# Fitting a helical minibinder to NapF

How can a small protein grip a surface where nonpolar side chains lie among charges of both signs and exposed backbone? This site on the ferredoxin-type protein NapF, from Gammaproteobacteria, poses that problem: polar groups that lose their water need new partners. All structures and binding effects described here are computed, and none is measured.

Target sequence: MAVSISRAQFLRGDVRGERAPVRPPWALPEALFTDRCSRCGDCIDACPEHLLAARGGGYPAVDFDGAACTFCGQCVGACRDSALLREGTARPWTLHAYITERCLARDTTVCTTCAEYCEAQAISFVPRVGTVAQPMLDRECCTGCGACYAACPVRAITMR

Starting binder: GKKKRKRLIKRLRRKFIKLIQSLYDKALIELYSSKKLSKKRKKRIKKIIAETLVSFAHQGRKILKKYPKKMEKVMKKYKKDFNKRKRRLLAA

Modelled complex:
Amino acid sequence: MAVSISRAQFLRGDVRGERAPVRPPWALPEALFTDRCSRCGDCIDACPEHLLAARGGGYPAVDFDGAACTFCGQCVGACRDSALLREGTARPWTLHAYITERCLARDTTVCTTCAEYCEAQAISFVPRVGTVAQPMLDRECCTGCGACYAACPVRAITMR
Amino acid sequence: GKKKRKRLIKRLRRKFIKLIQSLYDKALIELYSSKKLSKKRKKRIKKIIAETLVSFAHQGRKILKKYPKKMEKVMKKYKKDFNKRKRRLLAA
Repeated sequence: MAVSISRAQFLRGDVRGERAPVRPPWALPEALFTDRCSRCGDCIDACPEHLLAARGGGYPAVDFDGAACTFCGQCVGACRDSALLREGTARPWTLHAYITERCLARDTTVCTTCAEYCEAQAISFVPRVGTVAQPMLDRECCTGCGACYAACPVRAITMR
Repeated sequence: GKKKRKRLIKRLRRKFIKLIQSLYDKALIELYSSKKLSKKRKKRIKKIIAETLVSFAHQGRKILKKYPKKMEKVMKKYKKDFNKRKRRLLAA
């Protein structure tokens, strides 16, 4: 998925890959989302995980710092503007976890915390000769829930 | 009930993970600000810091699952124990 640059990001002159905000699960594409969303905050109030917060322009965005999505759909149910639409079995979003070079296992420290929190079982630790087991992420299994991101003691995981 | 317990566990988990992350970040800032420690010594101390906090994260996750009401006390103890160890490591 290509990273889109918001109007606000462009006007600040920041094109170095600062990412667009992550919209709630089942959000319409960004242009349609911002067109329909009244910025009422009902989805933020409805989220039992406190995953959502008001961000640039007053629009809801995901904050994975200490929270993860359970895909319960309460945000969709609260949205009166149809800016969040859950149609059939549509995927909630295109997000995946990415385990960066900051991972403690890359620096020979045993750590399996991300796998312990991954309910989708998308993360495994594979033995490697001469070092500790290394994390492997299965993109097909990953839901993008953010549990591993929130749990990592050294913030080695990004959500893209 | 079960709903209140789940809500408590989620709140404490968030607080605990943020504590661990904060302790790591602060320790690394102090470590790499030191002018007394060699490059090799900093690498060794960084590894000990990481191992200590991973151990606390693992132990704390188990305690939170089984004894959530004890978790505030556990977090205070972990912070105290970590800062004591950090001071000793940085003084060497």

Each mutant is built from, and compared with, the best design so far, called the incumbent. Replaced residues always belong to the binder, and the partners they touch belong to the target.

## 1. Position 51

Binder Glu51 only grazes target Thr109. What does tyrosine in its place do?

Prediction: Computed binding goes down. The ring gains no closer contact, and binder Lys47 loses its hydrogen bond to the Thr108 backbone, which may explain the cost.

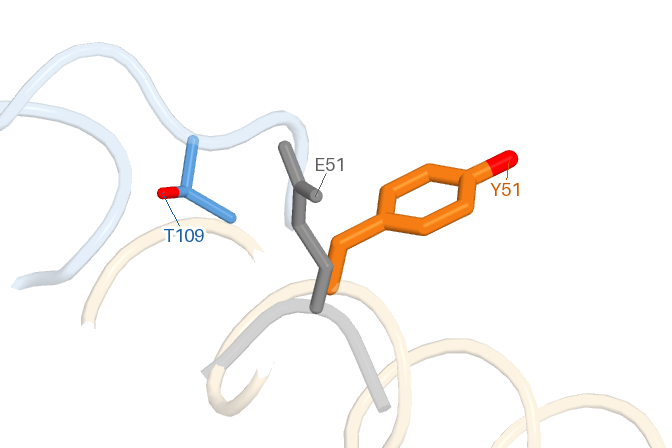
Tyrosine (orange) in place of Glu51 (gray), beside target Thr109 (blue). The close-ups each come from a single predicted structure, whose polar contacts are dashed; the text follows the consensus of the predictions, so the two can differ.

## 2. Positions 21, 47, 50 and 61

Gln21 hydrogen-bonds to Arg155 and the Cys152 backbone, Lys47 bonds to Thr108, Ala50 touches Leu104, and Arg61 pairs with Glu116. What follows from isoleucine, histidine, leucine and histidine in their respective places?

Prediction: The replacements are predicted to be very harmful, leaving no reliable binding arrangement. Lost polar contacts are a plausible cause.

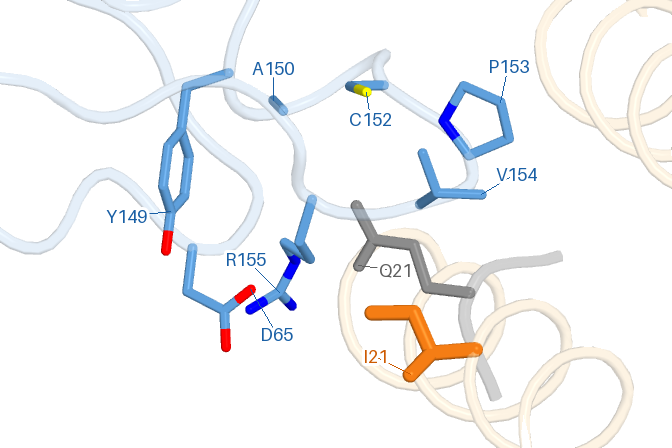
Isoleucine in place of Gln21, near target Cys152, Pro153 and Arg155.

## 3. Position 22

Ser22 has no lasting partner. Does aspartate in its place matter?

Prediction: Computed binding hardly moves, so the incumbent stays. Asp22 forms a salt bridge with Arg155, and binder Asp25 with Arg102, but binder Lys18 now lies near the positive Arg155, perhaps offsetting the gain.

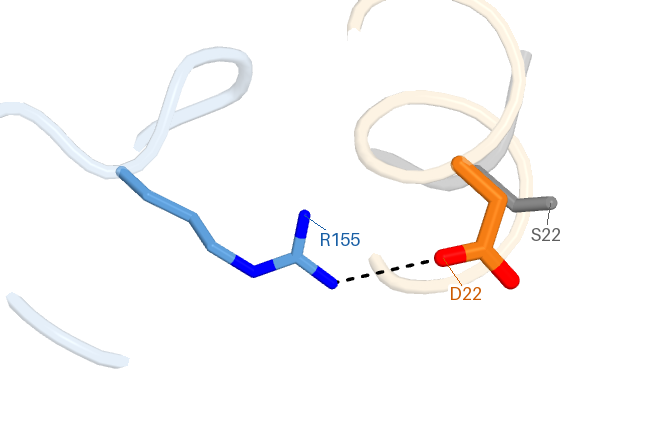
Aspartate in place of Ser22, with target Arg155.

## 4. Positions 14, 20, 24 and 47

Arg14 rests against Gly66, Ile20 against Pro153 and Tyr24 against Val154, while Lys47 bonds to Thr108. What if tyrosine, valine, arginine and methionine take their respective places?

Prediction: The predicted effect is strongly negative, and the binder's placement becomes uncertain. Charge beside nonpolar Val154 may contribute, though no replacement is isolated.

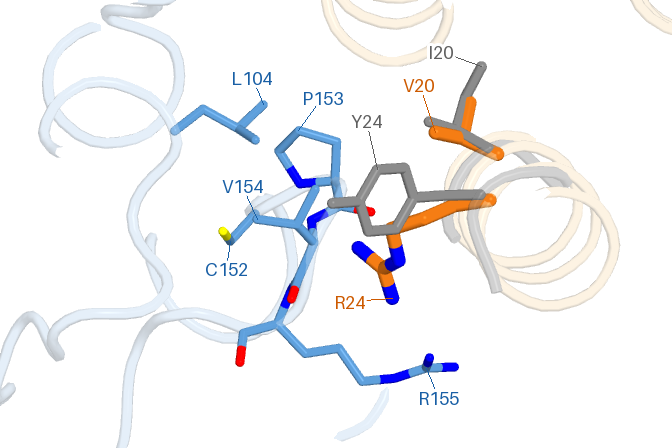
Arginine in place of Tyr24 and valine in place of Ile20, overlaid on the earlier pose near target Pro153 and Val154.

## 5. Positions 24, 50, 51 and 61

Tyr24 meets Val154, Ala50 meets Leu104, Glu51 brushes Thr109, and Arg61 contacts Glu116 and Tyr117. How do glutamine, lysine, alanine and proline fare in their respective places?

Prediction: Computed binding falls steeply, and no dependable complex emerges. Proline is one suspect, since it removes a salt bridge and tends to break helices.

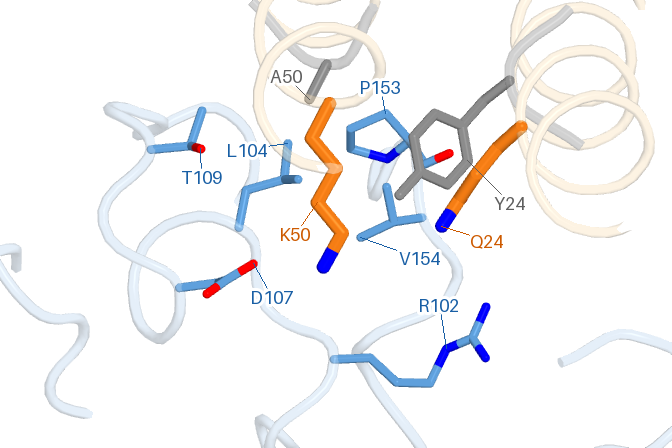
Lysine in place of Ala50 and glutamine in place of Tyr24, near target Leu104 and Val154.

## 6. Positions 13, 50 and 58

Arg13 lies against Tyr117, Ala50 touches Leu104, and His58 skims Glu116. What about lysine in place of both Arg13 and Ala50, with methionine in place of His58?

Prediction: This mutant is predicted to weaken binding greatly, with no trustworthy docking. Lys50, shared with mutant 5, may be too long and charged for its surroundings.

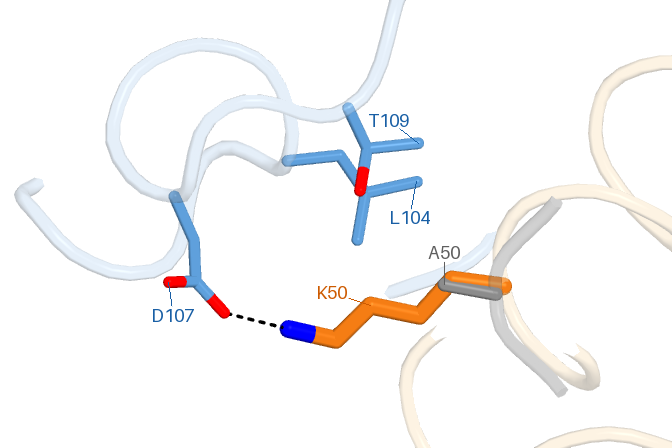
Lysine in place of Ala50, with target Leu104, Asp107 and Thr109.

## 7. Position 14

Arg14 leans on Gly66. What happens with lysine in its place?

Prediction: The replacement is predicted to be harmless, but is not kept. Lysine makes the same contact, suggesting that either long, positive side chain serves.

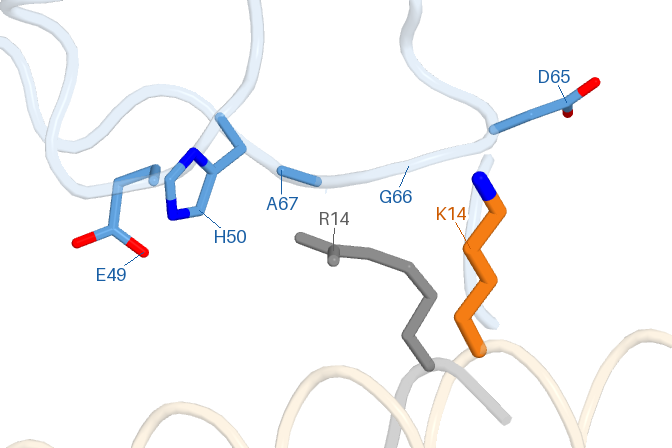
Lysine in place of Arg14, near target Asp65 and Gly66.

## 8. Positions 18, 47 and 54

Lys18 pairs with Asp65, Lys47 bonds to Thr108, and Val54 covers Cys111. What comes of glutamate in place of both lysines and alanine in place of Val54?

Prediction: Computed binding drops sharply, with no well-defined fit. Glu18 probably repels Asp65, and alanine offers less nonpolar surface.

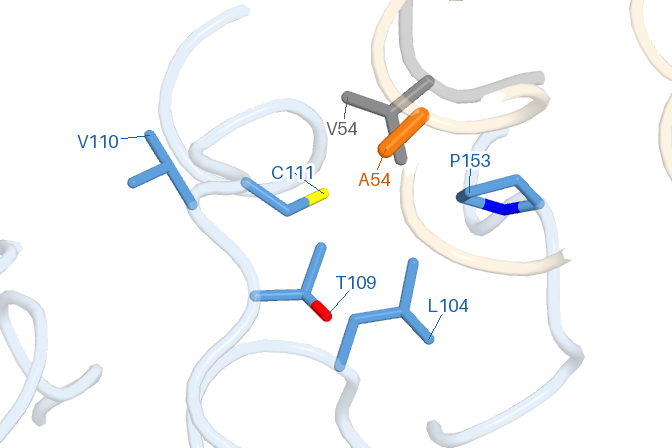
Alanine in place of Val54, near target Thr109 and Cys111.

## 9. Position 24

Tyr24 sits against Val154. Does phenylalanine in its place change anything?

Prediction: The predicted effect is neutral, and tyrosine stays. Phenylalanine keeps the contact, so the hydroxyl appears dispensable.

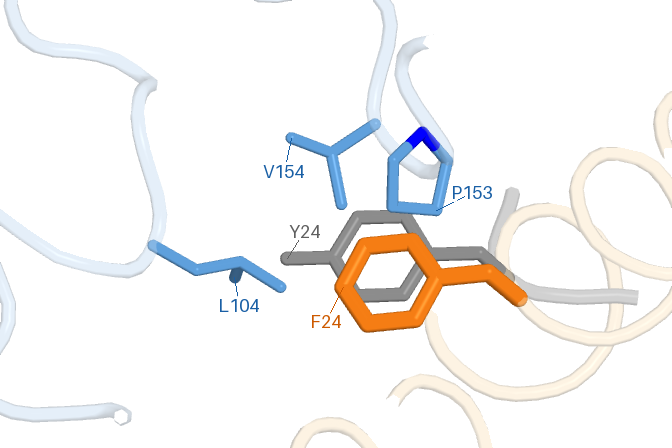
Phenylalanine in place of Tyr24, with target Leu104, Pro153 and Val154.

## 10. Position 13

Arg13 rests on Tyr117. How does histidine do in its place?

Prediction: It is predicted to strengthen binding, and this mutant becomes the incumbent. His13 keeps the packing and adds a hydrogen bond to Tyr117, a likely source of the gain. Elsewhere, binder Asp25 picks up Arg102 and binder Ala50 reaches Thr109, while binder Ile17 leaves Ala150.

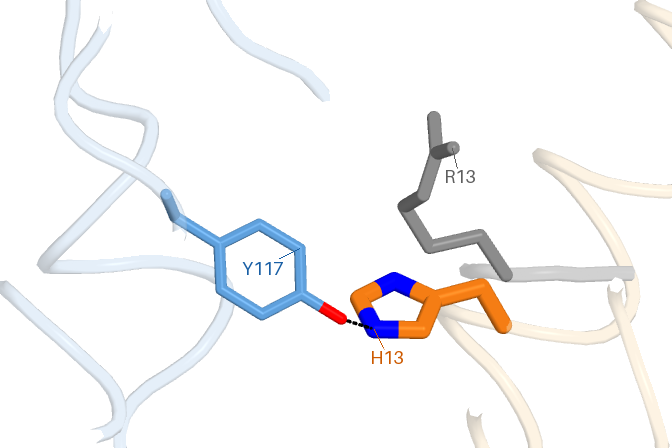
Histidine in place of Arg13, with target Tyr117.

## 11. Positions 20, 51, 57 and 67

Ile20 touches Pro153 and Glu51 grazes Thr109, whereas Ala57 and Tyr67 lack stable partners. What do histidine, aspartate, leucine and alanine do in their respective places?

Prediction: Computed binding goes up, and all are carried forward. His20 still meets Pro153, Asp51 hydrogen-bonds to Thr109, Leu57 reaches Thr113 and Pro153, and Ala67 remains unengaged. The shorter acid and added nonpolar bulk may both help, but their shares are unknown.

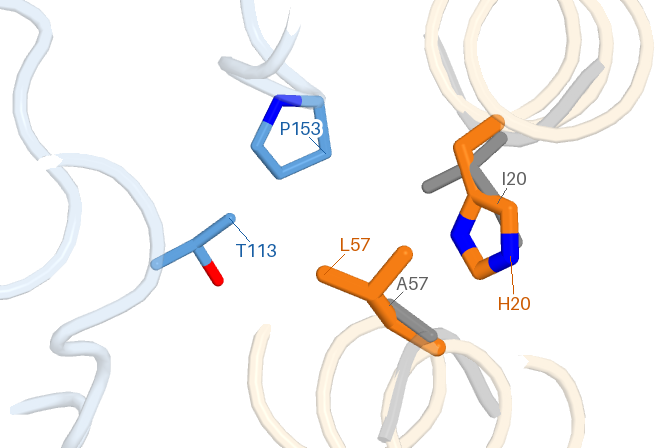
Histidine in place of Ile20 and leucine in place of Ala57, near target Thr113 and Pro153, with the old binder overlaid on the new pose.

## 12. Positions 14, 21 and 25

Arg14 touches Gly66, Gln21 bonds to Cys152 and Arg155, and Asp25 pairs with Arg102 and Arg155. What if lysine, arginine and lysine take their respective places?

Prediction: The set is predicted to diminish binding. Lys14 keeps its contact. Arg21 pairs with Asp65 and bonds to the Tyr149 and Cys152 backbones, but lies near Arg155, while Lys25 loses the salt bridges. Added positive charge probably suits this basic patch poorly.

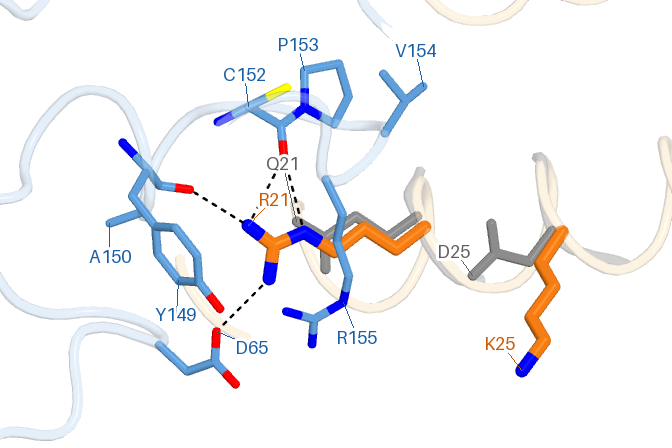
Arginine in place of Gln21 and lysine in place of Asp25, with target Asp65 and Arg155.

## 13. Positions 17, 28, 43 and 51

Ile17 covers Ala151, Leu28 has no regular partner, Lys43 brushes Asp107, and Asp51 bonds to Thr109. What results from leucine, lysine, arginine and glutamate in their respective places?

Prediction: Computed binding goes far down. The binder shifts: Leu17 touches Ala150 and Ala151, Lys28 and Arg43 hold nothing, and Glu51 only skims Thr109. Binder Gln21 loses its Arg155 bond and Pro153 packing, and binder Tyr24 leaves Leu104. These scattered losses probably add up.

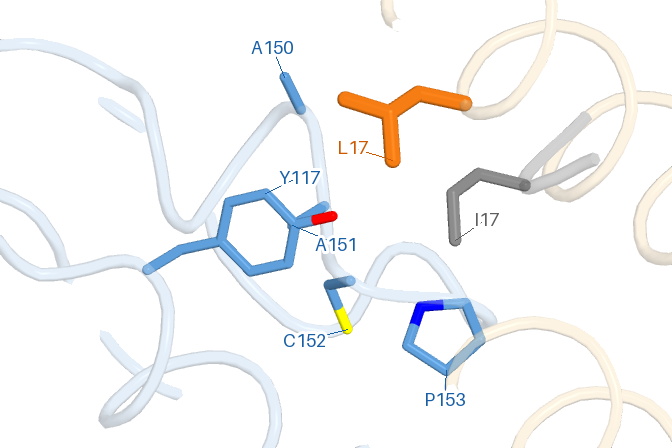
Leucine in place of Ile17, near target Ala150 and Ala151.

## 14. Positions 32, 50 and 56

Ala50 contacts Leu104 and Thr109, while Tyr32 and Phe56 make no persistent contact. What about lysine in place of Tyr32, glycine in place of Ala50 and tyrosine in place of Phe56?

Prediction: Together they are predicted to boost binding, giving a new incumbent. Gly50 scarcely reaches its neighbours, Lys32 and Tyr56 stay unengaged, and binder Lys46 settles against Asp107. These contacts do not clearly explain the gain.

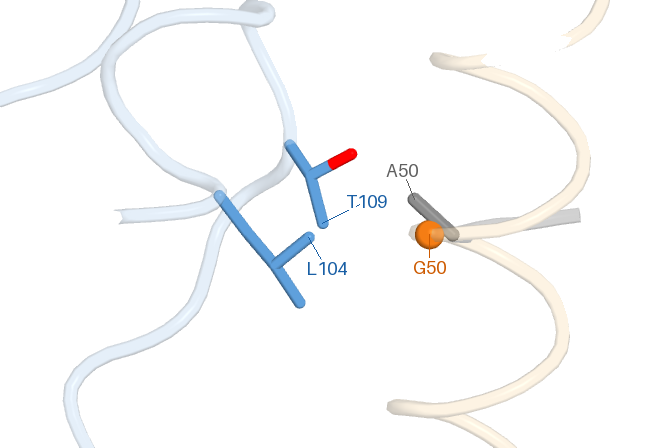
Glycine in place of Ala50, with target Leu104 and Thr109.

## 15. Position 54

Val54 lies against Thr109 and Cys111. What does isoleucine do in its place?

Prediction: Computed binding is about level, so valine stays. Isoleucine additionally reaches Leu104, suggesting room for an extra carbon but little reward.

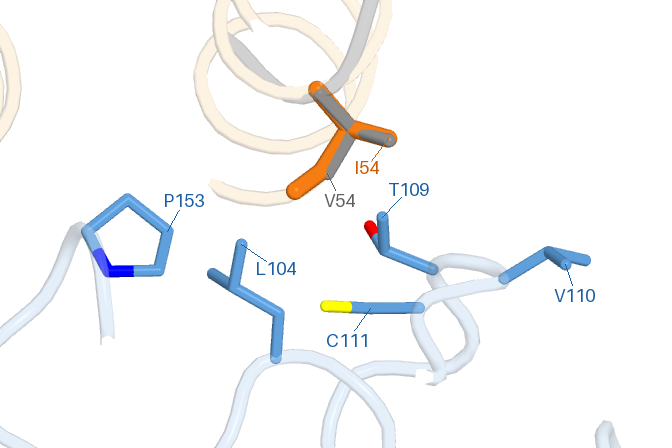
Isoleucine in place of Val54, near target Leu104, Thr109 and Cys111.

## 16. Positions 18, 25 and 61

Salt bridges join Lys18 to Asp65, Asp25 to Arg102 and Arg155, and Arg61 to Glu116. How do arginine, tyrosine and valine fare in place of Lys18, Asp25 and Arg61?

Prediction: The predicted effect is negative. Arg18 merely grazes Asp65 and Gly66, Tyr25 brushes Leu11, and Val61 has no firm partner. The missing salt bridges are the likely reason.

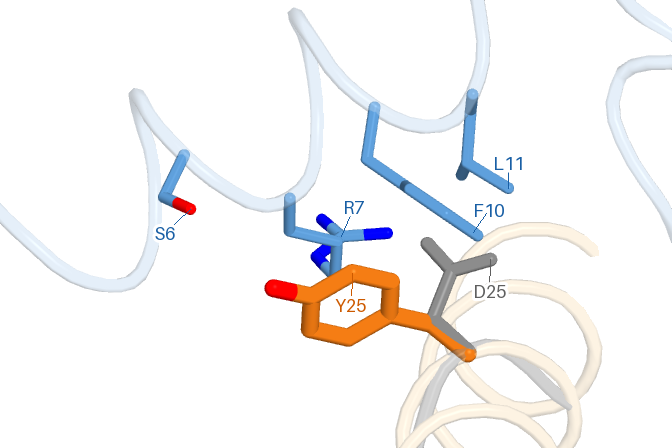
Tyrosine in place of Asp25, near target Phe10 and Leu11, with the old binder overlaid on the new pose.

## 17. Positions 18, 21 and 57

Lys18 pairs with Asp65, Gln21 bonds to Cys152, Pro153 and Arg155, and Leu57 covers Thr113 and Pro153. What follows from histidine, arginine and phenylalanine in their respective places?

Prediction: The combination is predicted to be very harmful. His18 touches Asp65 without a salt bridge, and Phe57 keeps leucine's partners. As in mutant 12, Arg21 pairs with Asp65 but approaches Arg155, so repulsion may contribute.

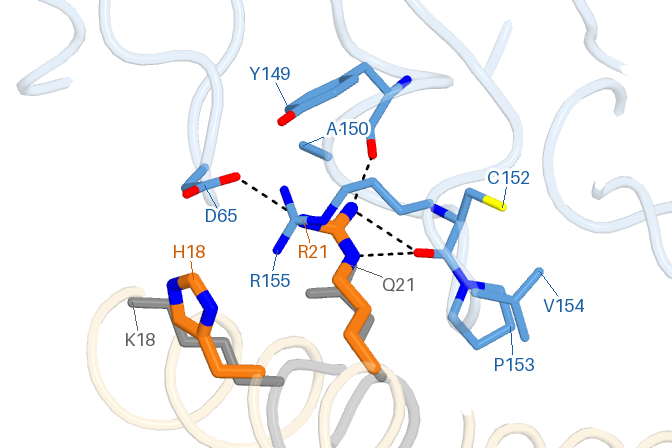
Arginine in place of Gln21 and histidine in place of Lys18, with target Asp65 and Arg155.

## What NapF asks of a binder

The best design is mutant 14, which includes the replacements from mutants 10 and 11 and is predicted to bind far better than the start.

Final binder: GKKKRKRLIKRLHRKFIKLHQSLYDKALIELKSSKKLSKKRKKRIKKIIGDTLVSYLHQGRKILKKAPKKMEKVMKKYKKDFNKRKRRLLAA

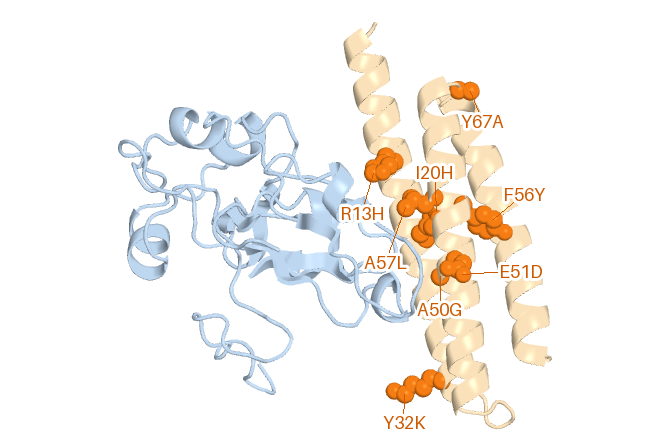
The final complex, with the target pale blue, the binder pale orange and side chains that differ from the start as orange spheres.

The predictions favor matched charges: binder Lys10, Lys18, Lys46 and Arg61 face target Glu49, Asp65, Asp107 and Glu116, respectively, and binder Asp25 faces target Arg102 and Arg155. They also favor compact hydrogen-bonding side chains, with binder His13 at target Tyr117, Gln21 at Cys152 and Arg155, and Asp51 at Thr109. Among the retained replacements, only His13 shows its predicted benefit alone.

Packing comes from the binder's aliphatic Ile17, Val54 and Leu57, the ring of His20, and either tyrosine or phenylalanine at position 24. Although the evidence comes from combined replacements, the predictions favor keeping binder position 50 small, and avoiding positive charge at 21 or 25, acids at 18 or 47, and proline within the contacting helices.